Designing an antibody Fv against a Streptomyces helicase associated domain protein

The target was a helicase associated domain protein from Streptomyces: MQLLELFLHRHGRAPTARETLRVDGDTVQIGAWLAKARTKHRADGLPDEHASLVAALFDGDWTNDTAQPVALV

The starting Fv, with heavy chain (HC) and light chain (LC) each numbered sequentially: VH: QVQLQQPGAELVKPGASVKLSCKASGYTFTKYIMNWVKQRPGQGLEWIGNIFVLSGSTNYNEKFKRKATLTVDTSSSTAYMQLSSLTSDDSAVYYCVRSEVPSAALRYWGQGTLVTVSA VL: DIVMTQAAPSVSVTPGESVSISCRSSKSVVESGDLTLLYWFLQRPGQSPQLLIYRASDRASGVPDRFSGSGSGTAFTLRISRVEAEDVGVYYCLQGVELSQTFGAGTKLELK

Co-folded model of the target and the binder:
């Protein structure tokens, strides 16, 4: 969640599935993580607590590929 | 307009702690990252750490991880940095700096607080 | 951590002429989407630092076009054309690609 928040501030948009972040020299698959979280949520398989944390970062429906971060709006 | 208000100076004793404030106005406090930067007299800039105001998540420069603690009070739109176990090496100007979106650039700087650690 | 090196501690320039300030990083400062997280700042005497350049080459709002940034990967240059007295101060580069951000040591611009 913190790394998704970082991506949103740097780019002003959600990561695509292939996009990554660097953390202390390591590559983190943040785009793949978000794509999996969206798939789990659509299938009602994401715990409500996790869904709420991710949703707080977006303006509107965070499961849409075009969802904008709250920091941008 | 974005403003970050910091006290001008703090005089503190060695071994004590100090809590520096940064009051934000002119924007939605929770939407942005707050950073802190140290500058000793006549010296360069050091990034201390930041706090994602929305989540409360923090990142620290390893050099400052046991020296500085970053917090926020969203009800007063105020960011804080506590410096512990003060020594003369902690005498410096400390800036709060709000990042911009989408660049994450360190765009808006407070005027800085001069901390003087003196017996 | 990424080490940011500004090899010249100072540069001197005749007013009206141009100067370049260099910054090198120990690792790439490029992230996903070809985002270069390299910034330049000016700190004038007695003032807070001012953002000049972000994303290696984009000027911040209100910064004159005689300031320009260039470079890629690990090597970056700030160029100042038609230098004026108000440009005197210390210039810092910053990397923001890691969680822990790092400034260069600064390059002081002086007038001849």
């Amino acid at each position: 969640m913190q790394l998704l928040e970082l991506f949103l501030h740097r780019h002003g948009r959600a990561p695509t599935a292939r996009e990554t972040l660097r953390v202390d020299g390591d590559t983190v698959q943040i785009g793949a993580w978000l794509a999996k979280a969206r798939t789990k949520h659509r299938a009602d398989g994401l715990p409500d607590e996790h869904a709420s944390l991710v949703a707080a970062l977006f303006d509107g429906d965070w499961t849409n590929d075009t969802a904008q971060p709250v920091a941008l709006v | 307009q974005v403003q970050l208000q910091q006290p001008g100076a703090e005089l503190v004793k060695p071994g004590a702690s100090v809590k520096l404030s940064c009051k934000a106005s002119g924007y939605t406090f929770t939407k942005y990252i707050m950073n802190w930067v140290k500058q000793r007299p006549g010296q360069g800039l050091e990034w201390i750490g930041n706090i994602f105001v929305l989540s409360g998540s923090t990142n620290y420069n390893e050099k400052f991880k046991r020296k500085a603690t970053l917090t926020v009070d969203t009800s007063s739109s105020t960011a804080y940095m506590q410096l512990s176990s003060l020594t003369s090496d902690d005498s410096a100007v400390y800036y709060c700096v709000r990042s911009e979106v989408p660049s994450a650039a360190l765009r808006y700087w407070g005027q800085g607080t001069l901390v003087t650690v003196s017996a | 951590d990424i080490v940011m090196t500004q090899a010249a501690p100072s540069v001197s320039v005749t007013p009206g002429e141009s100067v370049s300030i260099s910054c090198r990083s120990s690792k790439s400062v490029v992230e996903s989407g070809d985002l270069t997280l390299l910034y330049w700042f000016l700190q004038r005497p007695g003032q807070s630092p001012q953002l000049l350049i972000y994303r290696a080459s984009d000027r911040a709002s209100g910064v004159p076009d005689r300031f320009s940034g260039s470079g890629s990967g690990t090597a970056f240059t700030l160029r100042i054309s038609r230098v004026e007295a108000e440009d005197v101060g210390v210039y810092y580069c910053l990397q923001g690609v890691e969680l822990s951000q790092t400034f260069g040591a600064g390059t002081k611009l002086e007038l001849k």

Every structure and binding change here came from a model's prediction, and none was measured.

We began with HC S55R, V101A and P102F, which, from what the model said, likely diminished binding. In CDR-H2, R55 traded serine's hydrogen bond to target E5 for contact with target M1. In CDR-H3, valine had touched target H9, A71 and L72, while the shorter alanine kept only A71. F102 left target H11 for G12 and L72 and formed a backbone hydrogen bond with H9, apparently too little compensation. The starting design remained the parent.

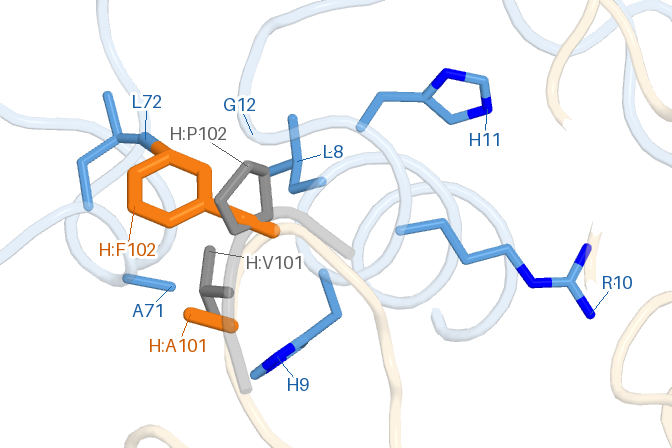
HC P102F and V101A near target H9, H11, A71 and L72, with old side chains gray, new ones orange and target residues blue. Here and below, any dashes link polar atoms that lie close in one sampled model; some don't hold up in repeat predictions, and the text doesn't count them.

For the HC Y32S and I33L variant, in CDR-H1, binding probably persisted about unchanged. Tyrosine and serine both only grazed the target, and leucine lay against target H9 as isoleucine had. Swapping similar hydrocarbons and trimming a little-used ring plausibly cost little. We kept the parent.

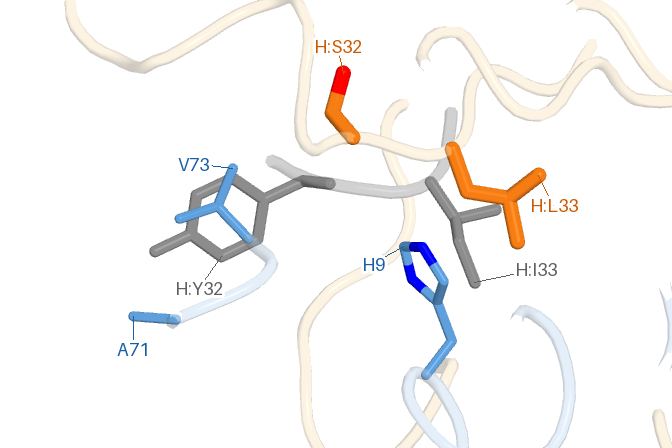
HC I33L and Y32S beside target H9, A71 and V73.

According to the prediction, HC L54Y with LC E98S made the binder worse at holding the target. Y54 kept leucine's contact with target L57 and added a hydrogen bond to the backbone of A56. In CDR-L3, S98 hydrogen-bonded to target D24 and removed a clash of like charges there, but gave up the salt bridge to R22. That loss may have outweighed the gains, and neither mutation was kept.

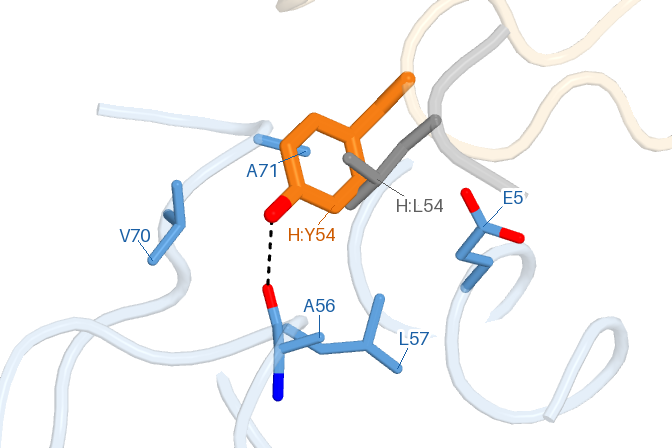
HC L54Y near target A56 and L57.

The HC I33A and L54N change was predicted to be roughly neutral for binding. Alanine nearly lost touch with target H9, while asparagine exchanged leucine's contact with target L57 for a hydrogen bond to the A56 backbone. Either these nonpolar contacts mattered little or the new bond offset them. The parent stayed.

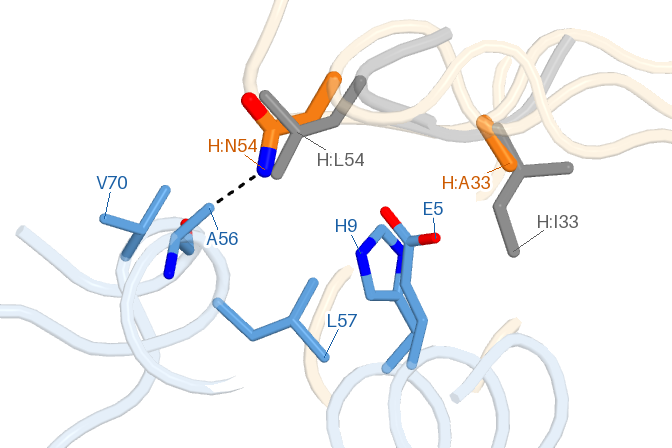
HC L54N and I33A near target H9, A56 and L57.

Relative to the parent, LC L35Q with L99D seemed, in the model, to strongly disfavor complex formation. In CDR-L1, leucine had rested against target R10 and H11. Glutamine hydrogen-bonded to H11 but let go of R10. D99 touched target V23, placing a charge where leucine had skimmed the nonpolar L3, L6 and V23. Both polar replacements may have suited these surfaces poorly, and we dropped them.

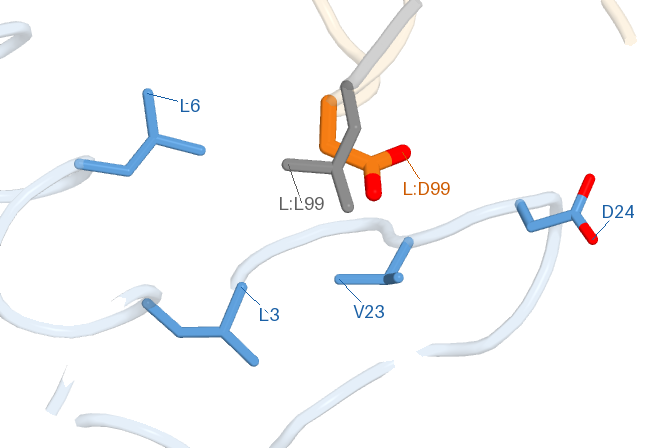
LC L99D near target L3, L6, V23 and D24.

HC I33V, F52Y and S55T, the model said, likely diminished binding greatly. The original residues had met target E5, L6 and H9, on one helix. The replacements looked conservative, yet the model could not place this variant reliably, so there were no new contacts to explain the result. We stayed with the parent.

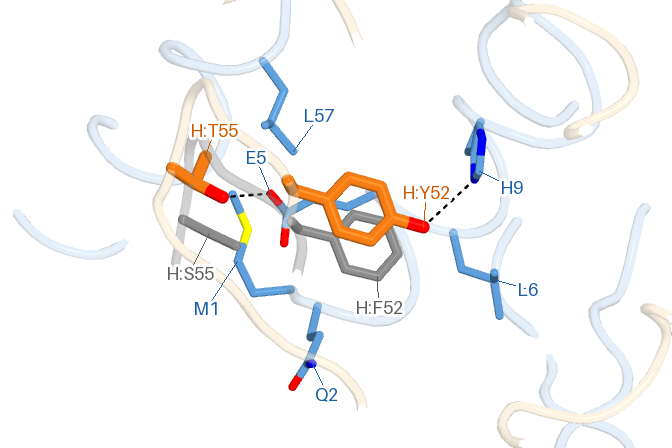
HC F52Y and S55T by target E5, L6 and H9.

For HC F52R with LC G96Y, binding probably deteriorated sharply. The phenylalanine had covered target E5, L6 and H9, and the glycine backbone had hydrogen-bonded to target R10. No trustworthy arrangement emerged. A tyrosine might have crowded that close backbone approach, but this was conjecture, and the pair was discarded.

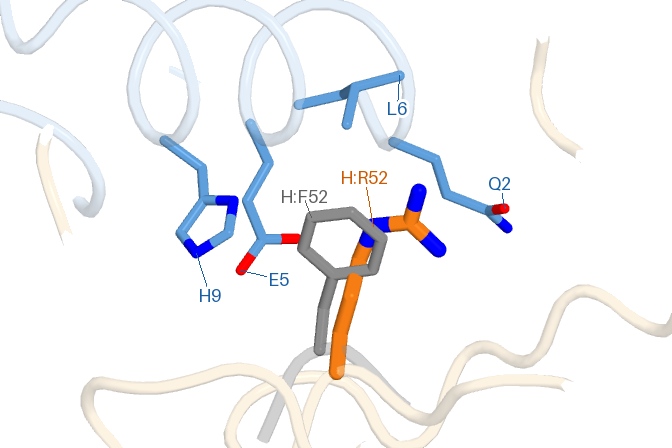
HC F52R near target E5, L6 and H9.

According to the prediction, HC F52S with LC E98D made the binder better at holding the target. S52 replaced the ring's broad contact with a hydrogen bond to target E5, while HC S55 lost its own bond to that residue. HC I33 now reached E5, and HC Y32 engaged target A71, suggesting that the smaller residue let its neighbors settle in. D98 lost the salt bridge to target R22 and remained near the like-charged D24, so its contacts offered no explanation for the gain. This design became the parent.

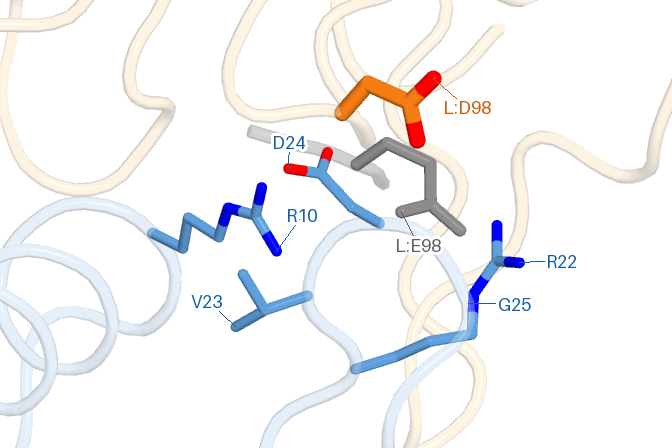
LC E98D near target R22 and D24.

The HC L54W and LC V97E change was predicted to hurt binding badly. L54 had lain against target A56 and L57, and the V97 backbone had bonded to target R10. The model found no dependable binding mode, leaving it unclear whether the bulky ring or the added charge was responsible. Neither went forward.

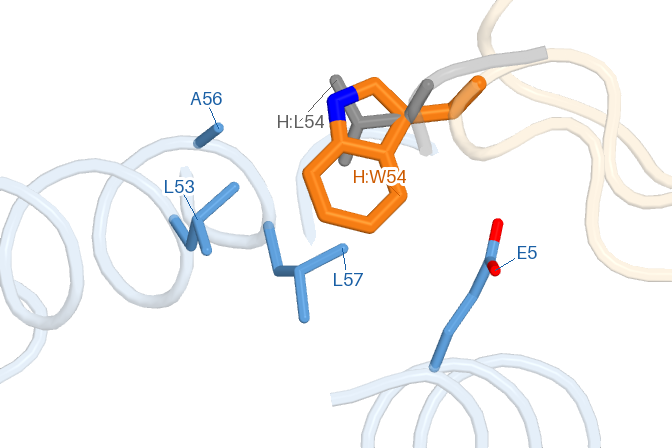
HC L54W near target A56 and L57.

Compared with the parent, HC S52N with LC V30T appeared in the model to disfavor the complex heavily. Serine had bonded to target E5, and the backbone of V30, in CDR-L1, to target R22. Both replacements could in principle have preserved those bonds, but the predicted placement was too uncertain to show what had changed. The parent stood.

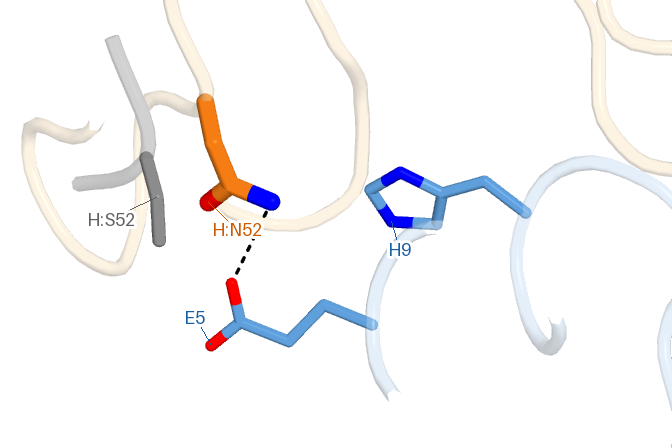
HC S52N beside target E5 and H9.

From what the model said, HC P102D with LC L35V likely weakened binding a great deal. D102 gave up proline's contact with target L72, touched G12 and made a backbone bond to H9. V35 retained target H11 but lost R10, as glutamine had earlier. Leucine's reach to R10 therefore looked useful, as perhaps did proline's rigidity, though neither was tested alone. We retained both original residues.

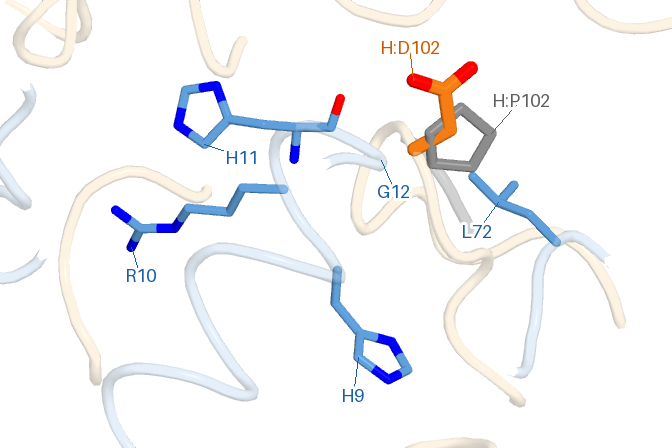
HC P102D near target H9, G12 and L72.

With HC S52T and LC L99N, binding probably deteriorated steeply. Threonine touched target E5 without serine's hydrogen bond, and although HC S55 regained its bond to E5, HC Y32, I33 and L54 each lost contact with part of the target. In this parent, LC L99 had lain against target V23 and D24, with a backbone bond to D24, whereas asparagine only brushed them. Both chains seemed to loosen their grip, and the parent was unchanged.

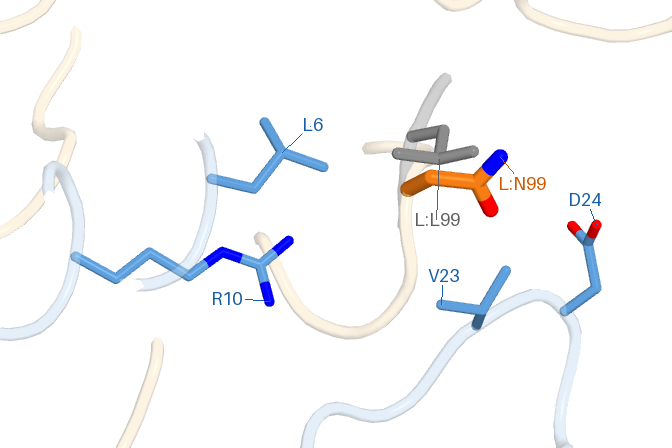
LC L99N near target L6, V23 and D24.

According to the prediction, HC Y32H, N59P and S103G left the binder better at holding the target. H32 stayed against target A71 without tyrosine's hydrogen bond, and P59 abandoned asparagine's bond to target Q2. In CDR-H3, however, S103 had hardly reached target H9 and R10, while G103 made backbone hydrogen bonds with both. Glycine's flexibility may have allowed the closer approach. HC S55 also bonded to target E5 again, and LC E31 to the backbone of target R22. We carried all three mutations forward.

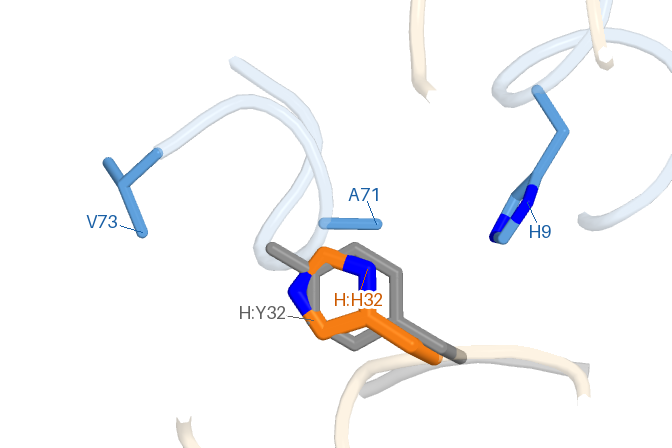
HC Y32H near target H9, A71 and V73.

The HC S52F and G103T change hurt predicted binding. The restored phenylalanine touched target Q2, E5 and L6 but lacked serine's hydrogen bond. T103 lost the backbone bonds to target H9 and R10, leaving only the faint contact serine had made there. This supported the case for glycine without separating the two mutations, and we kept the parent.

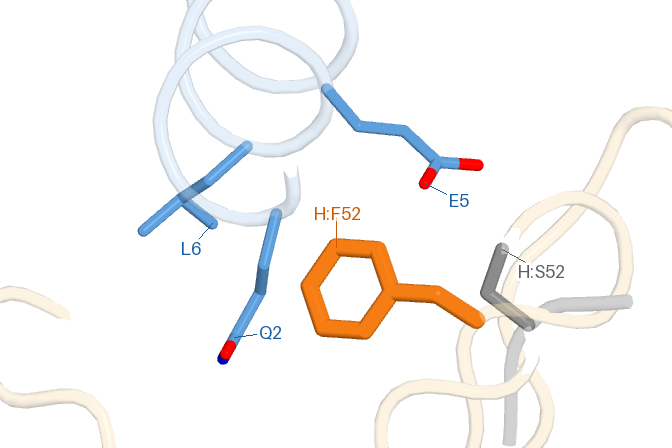
HC S52F beside target Q2, E5 and L6.

Relative to the parent, LC E31G with L99I seemed to disfavor the modelled complex. E31, in CDR-L1, had formed a salt bridge with target R10, touched L21, and hydrogen-bonded to H11 and the R22 backbone. Glycine surrendered nearly all of this, although LC S32 picked up a bond to H11. Since I99 preserved leucine's contacts with target V23 and D24, the missing glutamate was the likelier cause. The pair was set aside.

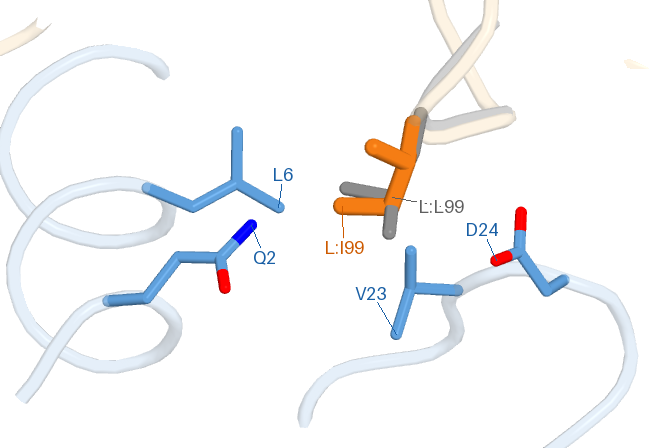
LC L99I near target V23 and D24.

From what the model said, HC V101I with LC V97I likely enhanced binding. I101 kept valine's contacts with target H9, A71 and L72 and extended to G12 and P69, while HC A104 came against H9. LC I97 held target R10 and R22 as valine had. Fuller packing at HC 101 was a plausible explanation, consistent with the earlier alanine design, and both mutations were kept.

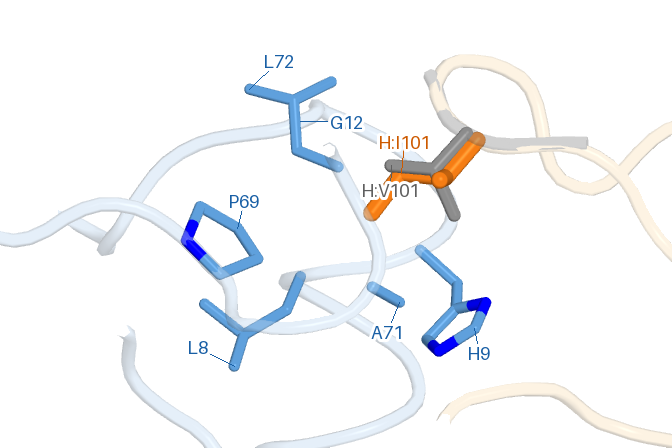
HC V101I among target H9, G12, P69, A71 and L72.

That design was the best overall, with a confidently modelled interface and far better predicted binding than the start. It carried HC Y32H, F52S, N59P, V101I and S103G, together with LC V97I and E98D.

Its sequence was: VH: QVQLQQPGAELVKPGASVKLSCKASGYTFTKHIMNWVKQRPGQGLEWIGNISVLSGSTPYNEKFKRKATLTVDTSSSTAYMQLSSLTSDDSAVYYCVRSEIPGAALRYWGQGTLVTVSA VL: DIVMTQAAPSVSVTPGESVSISCRSSKSVVESGDLTLLYWFLQRPGQSPQLLIYRASDRASGVPDRFSGSGSGTAFTLRISRVEAEDVGVYYCLQGIDLSQTFGAGTKLELK

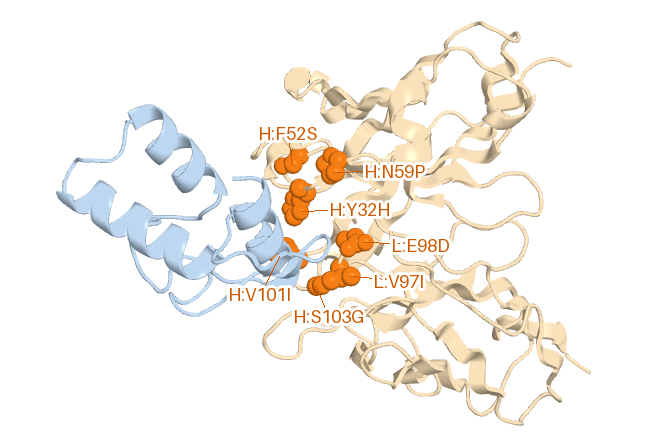
The final complex, with the target pale blue, the binder pale orange and side chains that differ from the start shown as orange spheres.

So what did this target want? Mutations always came in groups, which left each preference an inference. The predictions favored a close hold on target H9, R10 and H11. From CDR-H3, that meant a sizeable branched hydrocarbon at HC 101, proline retained at 102, and glycine at 103 for backbone bonding. From the light chain, it meant glutamate at LC 31 to pair with R10, leucine at 35 to lie against it, and backbone bonds to it from G96 and I97.

On either side, the predictions favored serines at HC 52 and 55 to bond with target E5, and a nonpolar residue at LC 99 against target V23. HC 32 and 33 seemed more forgiving. They argued against shortening HC 101, removing the LC 31 glutamate, making LC 35 or 99 polar, or putting large aromatics at HC 54. Even close relatives of serine looked risky at HC 52, where asparagine and threonine both appeared in designs with much weaker predicted binding.